# An antibody Fv against a helix-turn-helix protein from Hafnia alvei

## The starting interface

The starting design was an antibody Fv modelled against a helix-turn-helix domain-containing protein from Hafnia alvei. All structures and binding changes were computed, not measured in the lab. Numbering runs sequentially along each chain shown, rather than following an antibody scheme.

Target sequence, possibly a single domain: MHSKNELIVGILHWIDENIEKRLKIKDVARKSGYSSRYFQRLFLENTGKTIAAHVREKKIELAAMDLEDANNTICDIAIKYGYDSQQTFNRAFIRRFHITPGKWRKNLTINKP

Starting design: VH: QVQLQQSGAELVRPGTSVKISCKASGYTFTLSFIGWVKQRPGHGLEWIGDILVADDDTNYNEKFKGKATLTADTSSSTAYMQLSSLTSEDSAVYFCATDLKGQSYWGQGTTLTVSS VL: DIQMTQSSSSFSVSLGDRTTITCKASEDVKSVLAWFQQKPGNAPRLLISGASSLATGVPSRFSGSGSGKDYTLSITSLQTEDVATYYCQQLVSDVETFGGGTKLEIK

The Fv sat over the target helix bearing Arg37 and Arg41. Heavy-chain Phe33 lay against both arginines, Gln40 and Leu44. Heavy-chain Asp50 formed salt bridges with both arginines, heavy-chain Asp57 with Arg37, and heavy-chain Asp99 and light-chain Glu96 with Arg41. On one flank, heavy-chain Leu52 and Asp55 met target Thr50. On the other, light-chain Val32 rested on target Tyr38, while light-chain Val92 and Asp94 hydrogen-bonded to Ser35, with Asp94 also engaging Arg37.

## Loops around target Arg37 and Arg41

With heavy-chain p.Phe33Leu/p.Asn59His/p.Asp99His and light-chain p.Leu91Phe, recognition of the target was predicted to deteriorate sharply. The candidate could not be placed reliably, so its contacts were unknown. It gave up the Phe33 ring and the Asp99 charge, while Asn59 and Leu91 had only grazed the target. No single swap could be blamed.

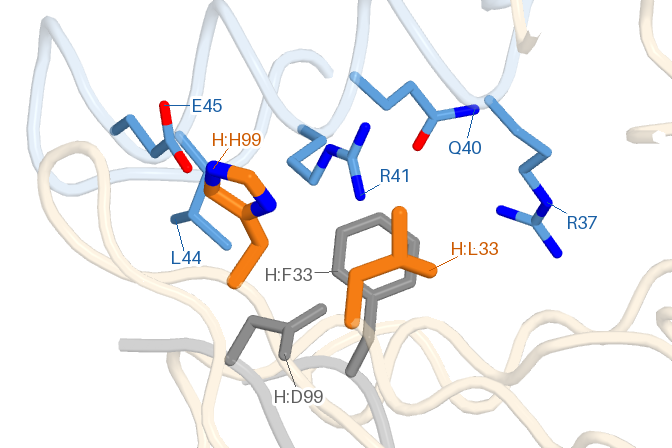
Heavy-chain p.Phe33Leu/p.Asp99His near target Arg37, Gln40, Arg41 and Leu44, with old side chains gray, new ones orange and target residues blue. The close-ups each come from a single predicted structure, whose polar contacts are dashed; the text goes by what most predictions agree on, which may be fewer bonds.

Checked in silico, light-chain p.Val92Ile/p.Glu96Phe looked like an upgrade. In CDR-L3, Ile92 kept the backbone hydrogen bond to target Ser35 and added packing against Tyr34 and Tyr38. Phe96 traded a salt bridge with target Arg41 for contact with both Arg37 and Arg41. An extra methylene can reach nearby rings, and an aromatic face can lie against arginine, so either swap might have helped. Both were carried forward in the running best.

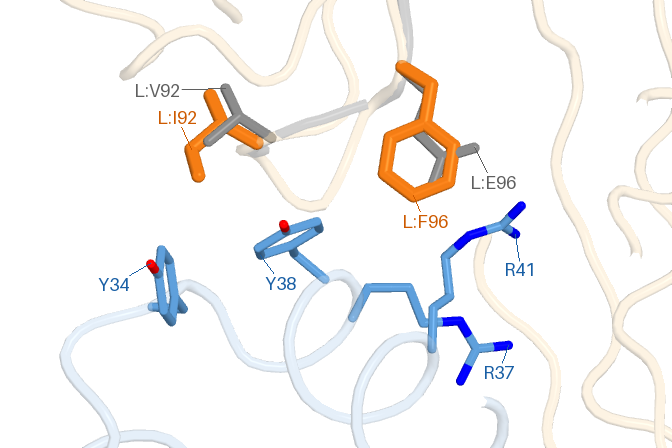
Light-chain p.Val92Ile/p.Glu96Phe beside target Tyr34, Arg37, Tyr38 and Arg41.

Relative to the running best, heavy-chain p.Leu31Phe/p.Asn59Val weakened the predicted association. In CDR-H1, Leu31 had brushed target Leu44 and Gly48. In a shifted pose, Phe31 instead met Ala53 and Arg56 and made a backbone hydrogen bond to Thr50. Val59 lost the packing that Asn59 had provided against target Arg37. The gains at the edge apparently did not offset that loss or the shift.

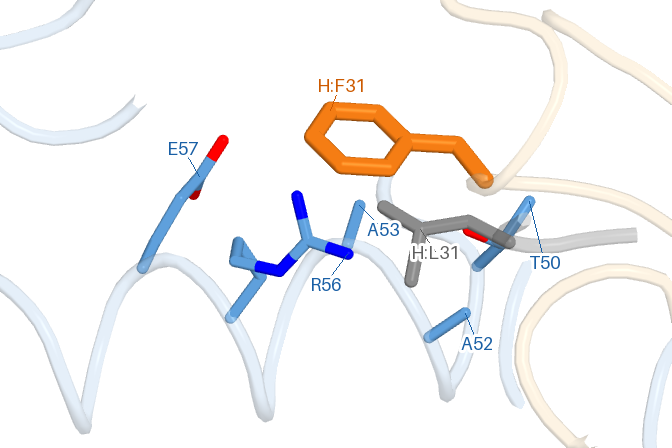
Heavy-chain p.Leu31Phe near target Thr50, Ala53 and Arg56, with the old binder laid onto the new pose.

When heavy-chain p.Leu31Lys/p.Val53Pro and light-chain p.Leu91Asp/p.Ile92His were combined, modelled recognition deteriorated greatly. Lys31 remained marginal, and position 53 had no lasting contact before or after. Asp91 gained a salt bridge and other contacts with target Arg41, but heavy-chain Asp99 lost its own bridge there and light-chain Phe96 left Arg37. His92 kept the bond to target Ser35 but lost both tyrosines. The new acid may simply have displaced another while useful packing disappeared.

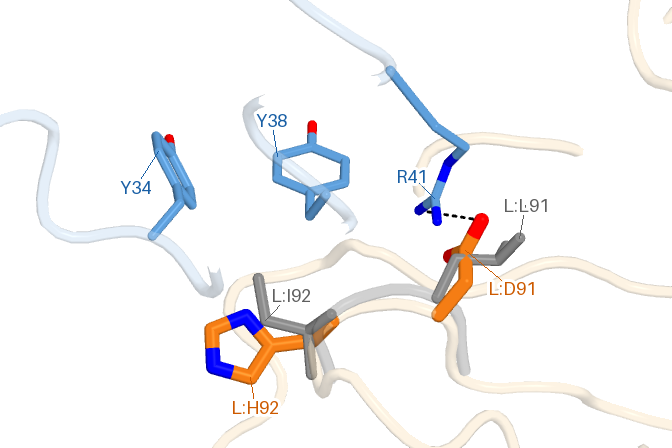
Light-chain p.Leu91Asp/p.Ile92His beside target Tyr34, Tyr38 and Arg41.

In silico, heavy-chain p.Phe33Glu/p.Asp50His/p.Asp55Thr with light-chain p.Val32Ile looked like a major downgrade. No dependable pose emerged. The swaps altered the central ring, an acid paired with target Arg37, and the partners of Thr50 and Tyr38. Although glutamate might seem suited to an arginine-rich surface, it could not offer the broad nonpolar face of Phe33.

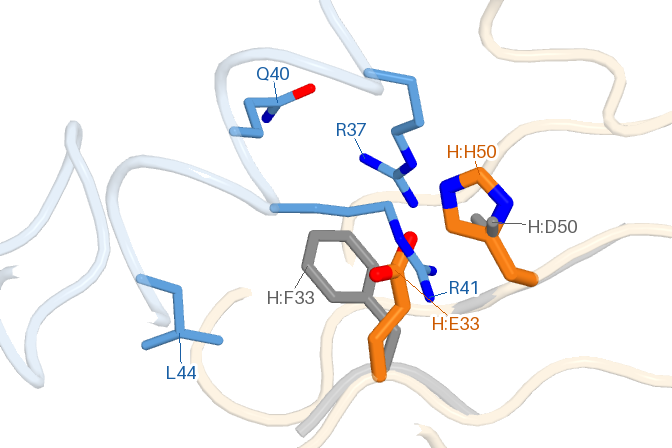
Heavy-chain p.Phe33Glu/p.Asp50His near target Arg37, Gln40, Arg41 and Leu44, with the variant laid onto the earlier pose.

## The Tyr38 contact and the heavy-chain face

Compared with the running best, light-chain p.Val32Asp greatly weakened the computed association. This CDR-L1 position still lay against target Tyr38 and even gained a hydrogen bond to it. Stripping water from a carboxylate beside an aromatic ring probably cost more than that bond returned, suggesting that the site preferred a nonpolar group.

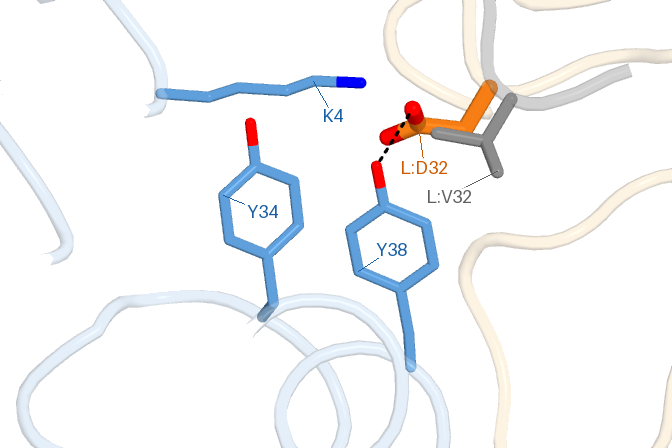
Light-chain p.Val32Asp near target Lys4, Tyr34 and Tyr38.

With heavy-chain p.Asp50Gly/p.Ile51Leu, recognition was expected to deteriorate severely. The Fv had no convincing placement. Ile51 had scarcely reached target Arg37, whereas Asp50 had formed a salt bridge with it. Removal of that CDR-H2 acid was the likelier cause, though it was not isolated.

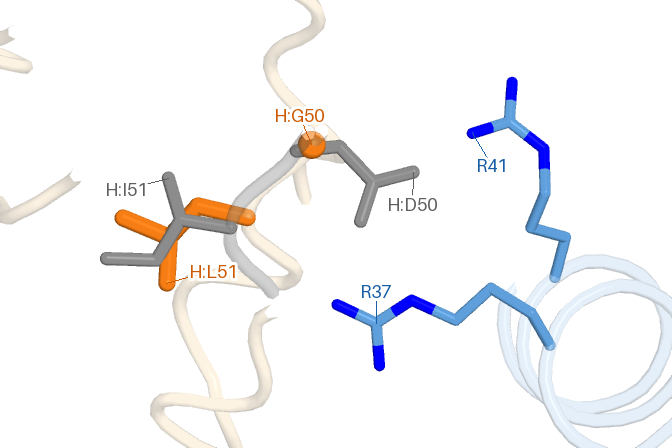
Heavy-chain p.Asp50Gly/p.Ile51Leu near target Arg37 and Arg41, with the variant laid onto the earlier pose.

Evaluated computationally, heavy-chain p.Leu31Lys alone looked like a downgrade. Lysine settled against target Gly48 but no longer brushed Leu44 as leucine had. Its charge found no partner, and a compact nonpolar side chain may have suited this edge better.

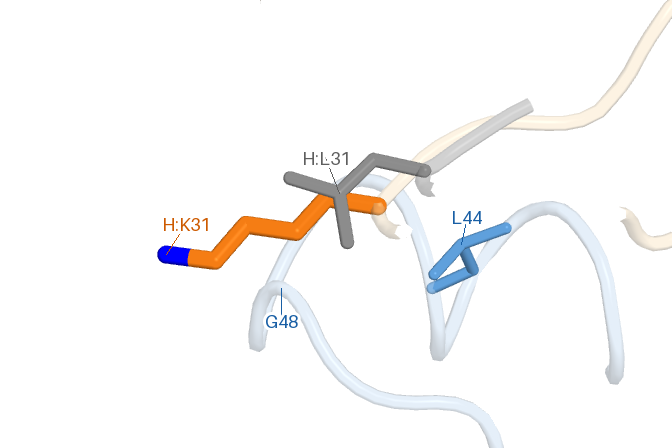
Heavy-chain p.Leu31Lys beside target Leu44 and Gly48.

Against the running best, heavy-chain p.Ser32Gly/p.Asp99Glu weakened the predicted association substantially. The pose became uncertain. Ser32 had only skimmed target Leu44, and Asp99 in CDR-H3 had paired with Arg41. Glycine might have loosened the loop next to Phe33, or the longer acid might have fitted poorly despite keeping its charge.

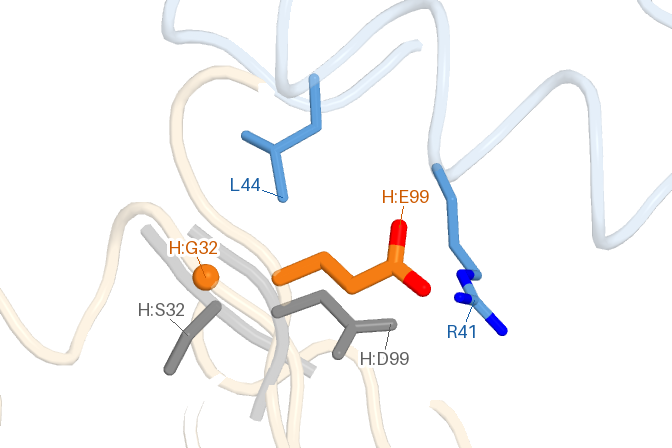
Heavy-chain p.Ser32Gly/p.Asp99Glu near target Arg41 and Leu44.

When heavy-chain p.Ser32Asn/p.Asp50Gln and light-chain p.Leu91Val/p.Ser93Arg were introduced, computed recognition fell steeply. No trustworthy complex was obtained. Of the replaced residues, only Asp50 had made a firm contact. Neutralizing it while adding an arginine near target Arg37 plausibly spoiled the charge match.

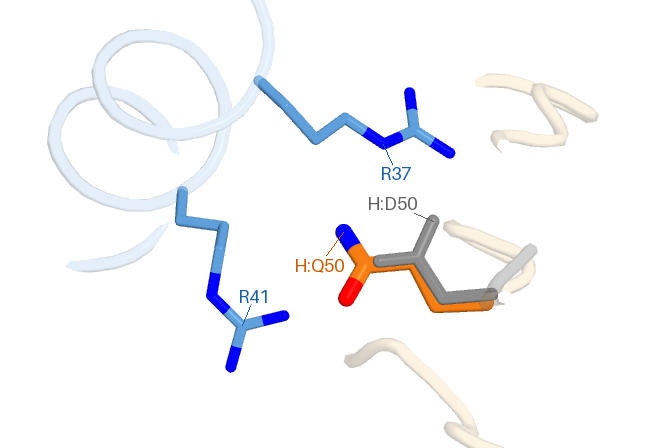
Heavy-chain p.Asp50Gln near target Arg37 and Arg41, with the variant laid onto the earlier pose.

## CDR-L3 and the heavy-chain rim

Checked in silico, light-chain p.Leu91Gly looked like an improvement. Both leucine and glycine only grazed target Tyr38. Heavy-chain Asp99 lost its salt bridge to Arg41, and light-chain Phe96 lost contact with Arg37, so the contacts did not explain the gain. Relief of crowding or greater loop freedom was possible. This candidate became the running best.

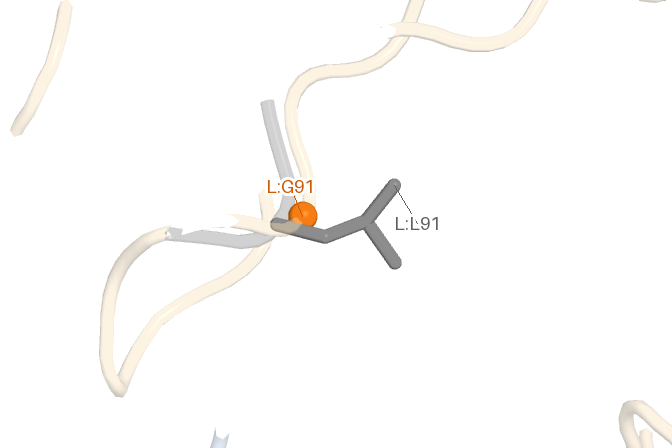
Light-chain p.Leu91Gly, with no target residue close enough to be drawn.

Relative to the running best, heavy-chain p.Thr30Arg left the predicted association essentially unaltered. Neither side chain made sustained contact with the target. Elsewhere, light-chain Asp94 lost its hydrogen bond to target Ser35 without evident cost. The swap was not adopted.

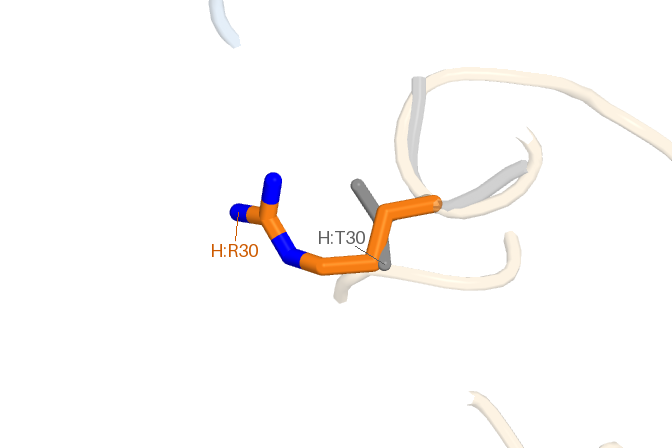
Heavy-chain p.Thr30Arg, with no target residue within drawing range.

With heavy-chain p.Asp55Glu, recognition was expected to continue about as before. Glutamate preserved the hydrogen bond and packing with target Thr50, reached Ala52 and added a salt bridge to Arg56. Ion pairs at an exposed rim often yield little because water competes for both partners, which may have applied here. Asp55 was retained.

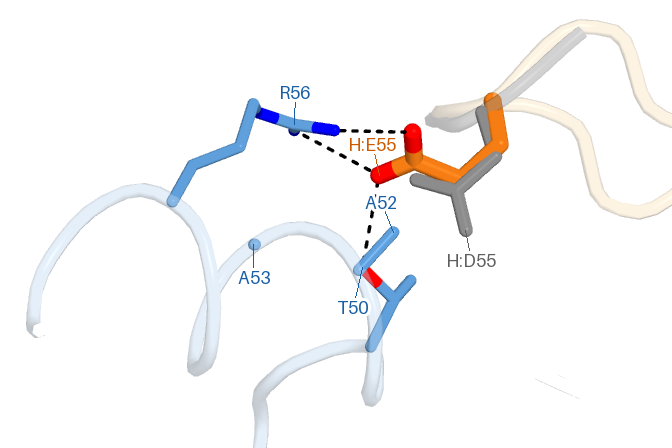
Heavy-chain p.Asp55Glu near target Thr50, Ala52 and Arg56.

On computation, light-chain p.Ser93Gly/p.Phe96Asn looked like a large downgrade. Position 93 stayed in faint contact with the target, while Asn96 hardly reached Arg41, against which Phe96 had rested. The pose shifted, and light-chain Asp94 lost its bond to target Ser35. A second glycine close to Gly91 may have made CDR-L3 too flexible, but the swaps were not separated.

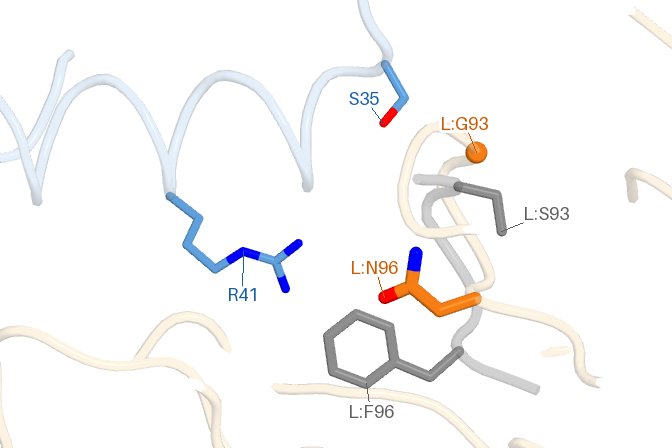
Light-chain p.Ser93Gly/p.Phe96Asn near target Ser35 and Arg41.

## The central helix and the Tyr34 edge

Compared with the running best, heavy-chain p.Phe33Gly drastically weakened the modelled association. Removing the ring that spanned target Arg37, Gln40, Arg41 and Leu44 left no reliable pose. This lone swap supported Phe33 as an anchor and agreed with the earlier candidates that had replaced it.

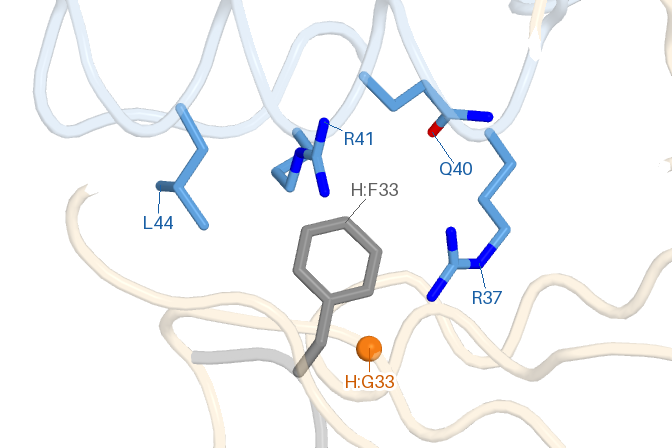
Heavy-chain p.Phe33Gly beside target Arg37, Gln40, Arg41 and Leu44.

Once light-chain p.Phe96Lys was made, predicted recognition deteriorated sharply. The Fv adopted a different pose, in which Lys96 hydrogen-bonded to the backbone of target Arg95, outside the original site. A positive charge facing target Arg41 was probably repelled.

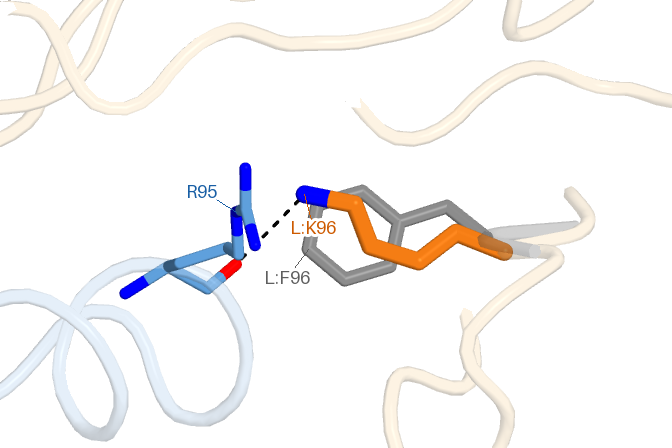
Light-chain p.Phe96Lys near target Arg95, with the old binder laid onto the new pose.

Examined in silico, heavy-chain p.Thr30Arg/p.Thr58Pro with light-chain p.Lys30Arg/p.Phe96Asn looked like an upgrade. Light-chain Lys30 had only brushed target Tyr34, whereas arginine lay against it and hydrogen-bonded to both Tyr34 and the Gly33 backbone. Its flat guanidinium group suited those roles, although no candidate isolated its contribution. Heavy-chain Arg30 stayed clear of the target, and heavy-chain Pro58 grazed Arg37 as threonine had. Asn96 again gave up packing on target Arg41, so the ring was dispensable in this setting. All four swaps entered the running best.

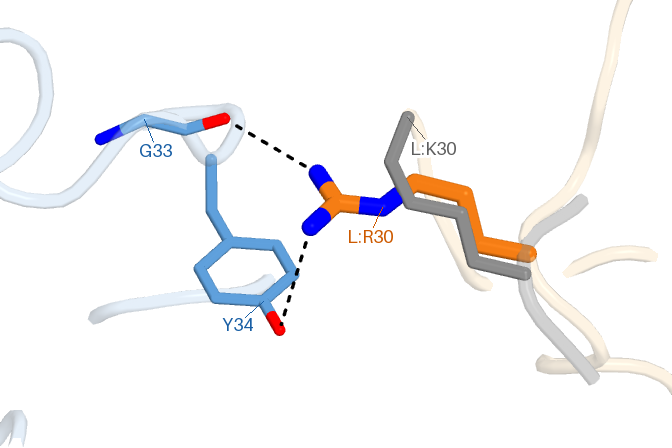
Light-chain p.Lys30Arg beside target Gly33 and Tyr34.

Relative to the running best, heavy-chain p.Ser32Ala with light-chain p.Val32Ala/p.Gly91Tyr/p.Ser93Tyr greatly weakened the computed association. The candidate could not be positioned with confidence. It trimmed the valine resting on target Tyr38 and put large rings at two CDR-L3 positions that had scarcely met the target. Lost packing and crowding were both plausible causes.

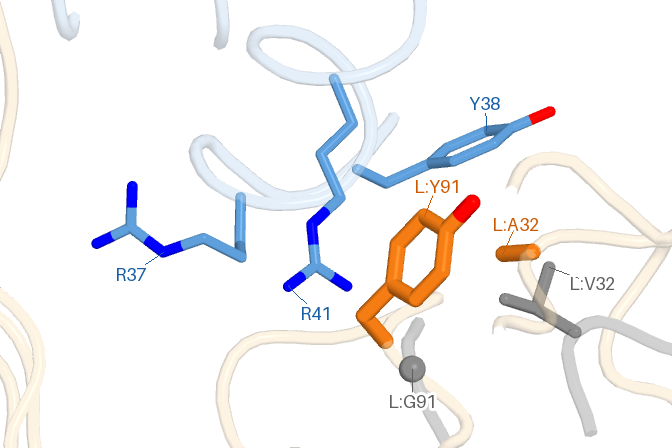
Light-chain p.Val32Ala/p.Gly91Tyr near target Arg37, Tyr38 and Arg41.

## The resulting complex

The best design overall carried heavy-chain p.Thr30Arg/p.Thr58Pro and light-chain p.Lys30Arg/p.Leu91Gly/p.Val92Ile/p.Glu96Asn. It had a confidently modelled interface and was predicted to bind far better than the starting design.

Final design: VH: QVQLQQSGAELVRPGTSVKISCKASGYTFRLSFIGWVKQRPGHGLEWIGDILVADDDPNYNEKFKGKATLTADTSSSTAYMQLSSLTSEDSAVYFCATDLKGQSYWGQGTTLTVSS VL: DIQMTQSSSSFSVSLGDRTTITCKASEDVRSVLAWFQQKPGNAPRLLISGASSLATGVPSRFSGSGSGKDYTLSITSLQTEDVATYYCQQGISDVNTFGGGTKLEIK

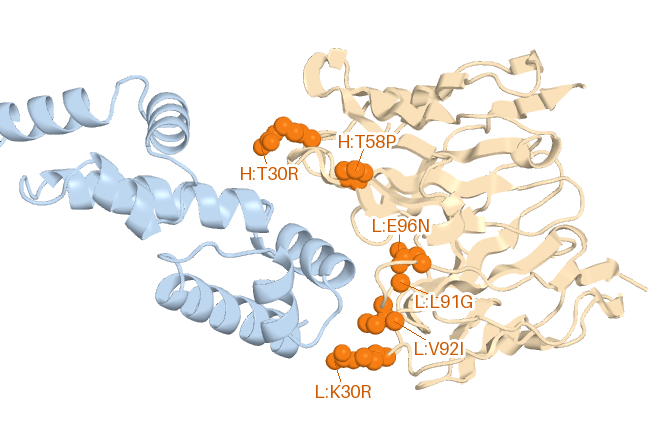
The whole final complex, with the target pale blue, the binder pale orange and side chains that differ from the start shown as orange spheres.

## What the target wanted from a binder

At the center, the predictions favored an aromatic ring at heavy-chain 33, spanning target Arg37, Gln40, Arg41 and Leu44. They also favored keeping heavy-chain Asp50 against both arginines, with heavy-chain Asp57 and light-chain Asp94 around Arg37, although the latter two were never varied. Heavy-chain Leu31 and Asn59 supplied further packing, and either acid at heavy-chain 55 served target Thr50.

Around target Tyr34 and Tyr38, the predictions favored nonpolar light-chain Val32 and Ile92, light-chain Arg30 at the edge, and glycine at light-chain 91. Light-chain 96 could accommodate phenylalanine or, in the right context, asparagine.

They disfavored stripping the central ring, placing lysine at light-chain 96 or heavy-chain 31, and setting an acid at light-chain 32 against target Tyr38. Every candidate that replaced heavy-chain Asp50 also fared far worse, though always alongside other swaps. Extra hydrogen bonds and salt bridges did not by themselves improve predicted binding, and the favored designs were those that kept the central anchors while packing against the target's tyrosines.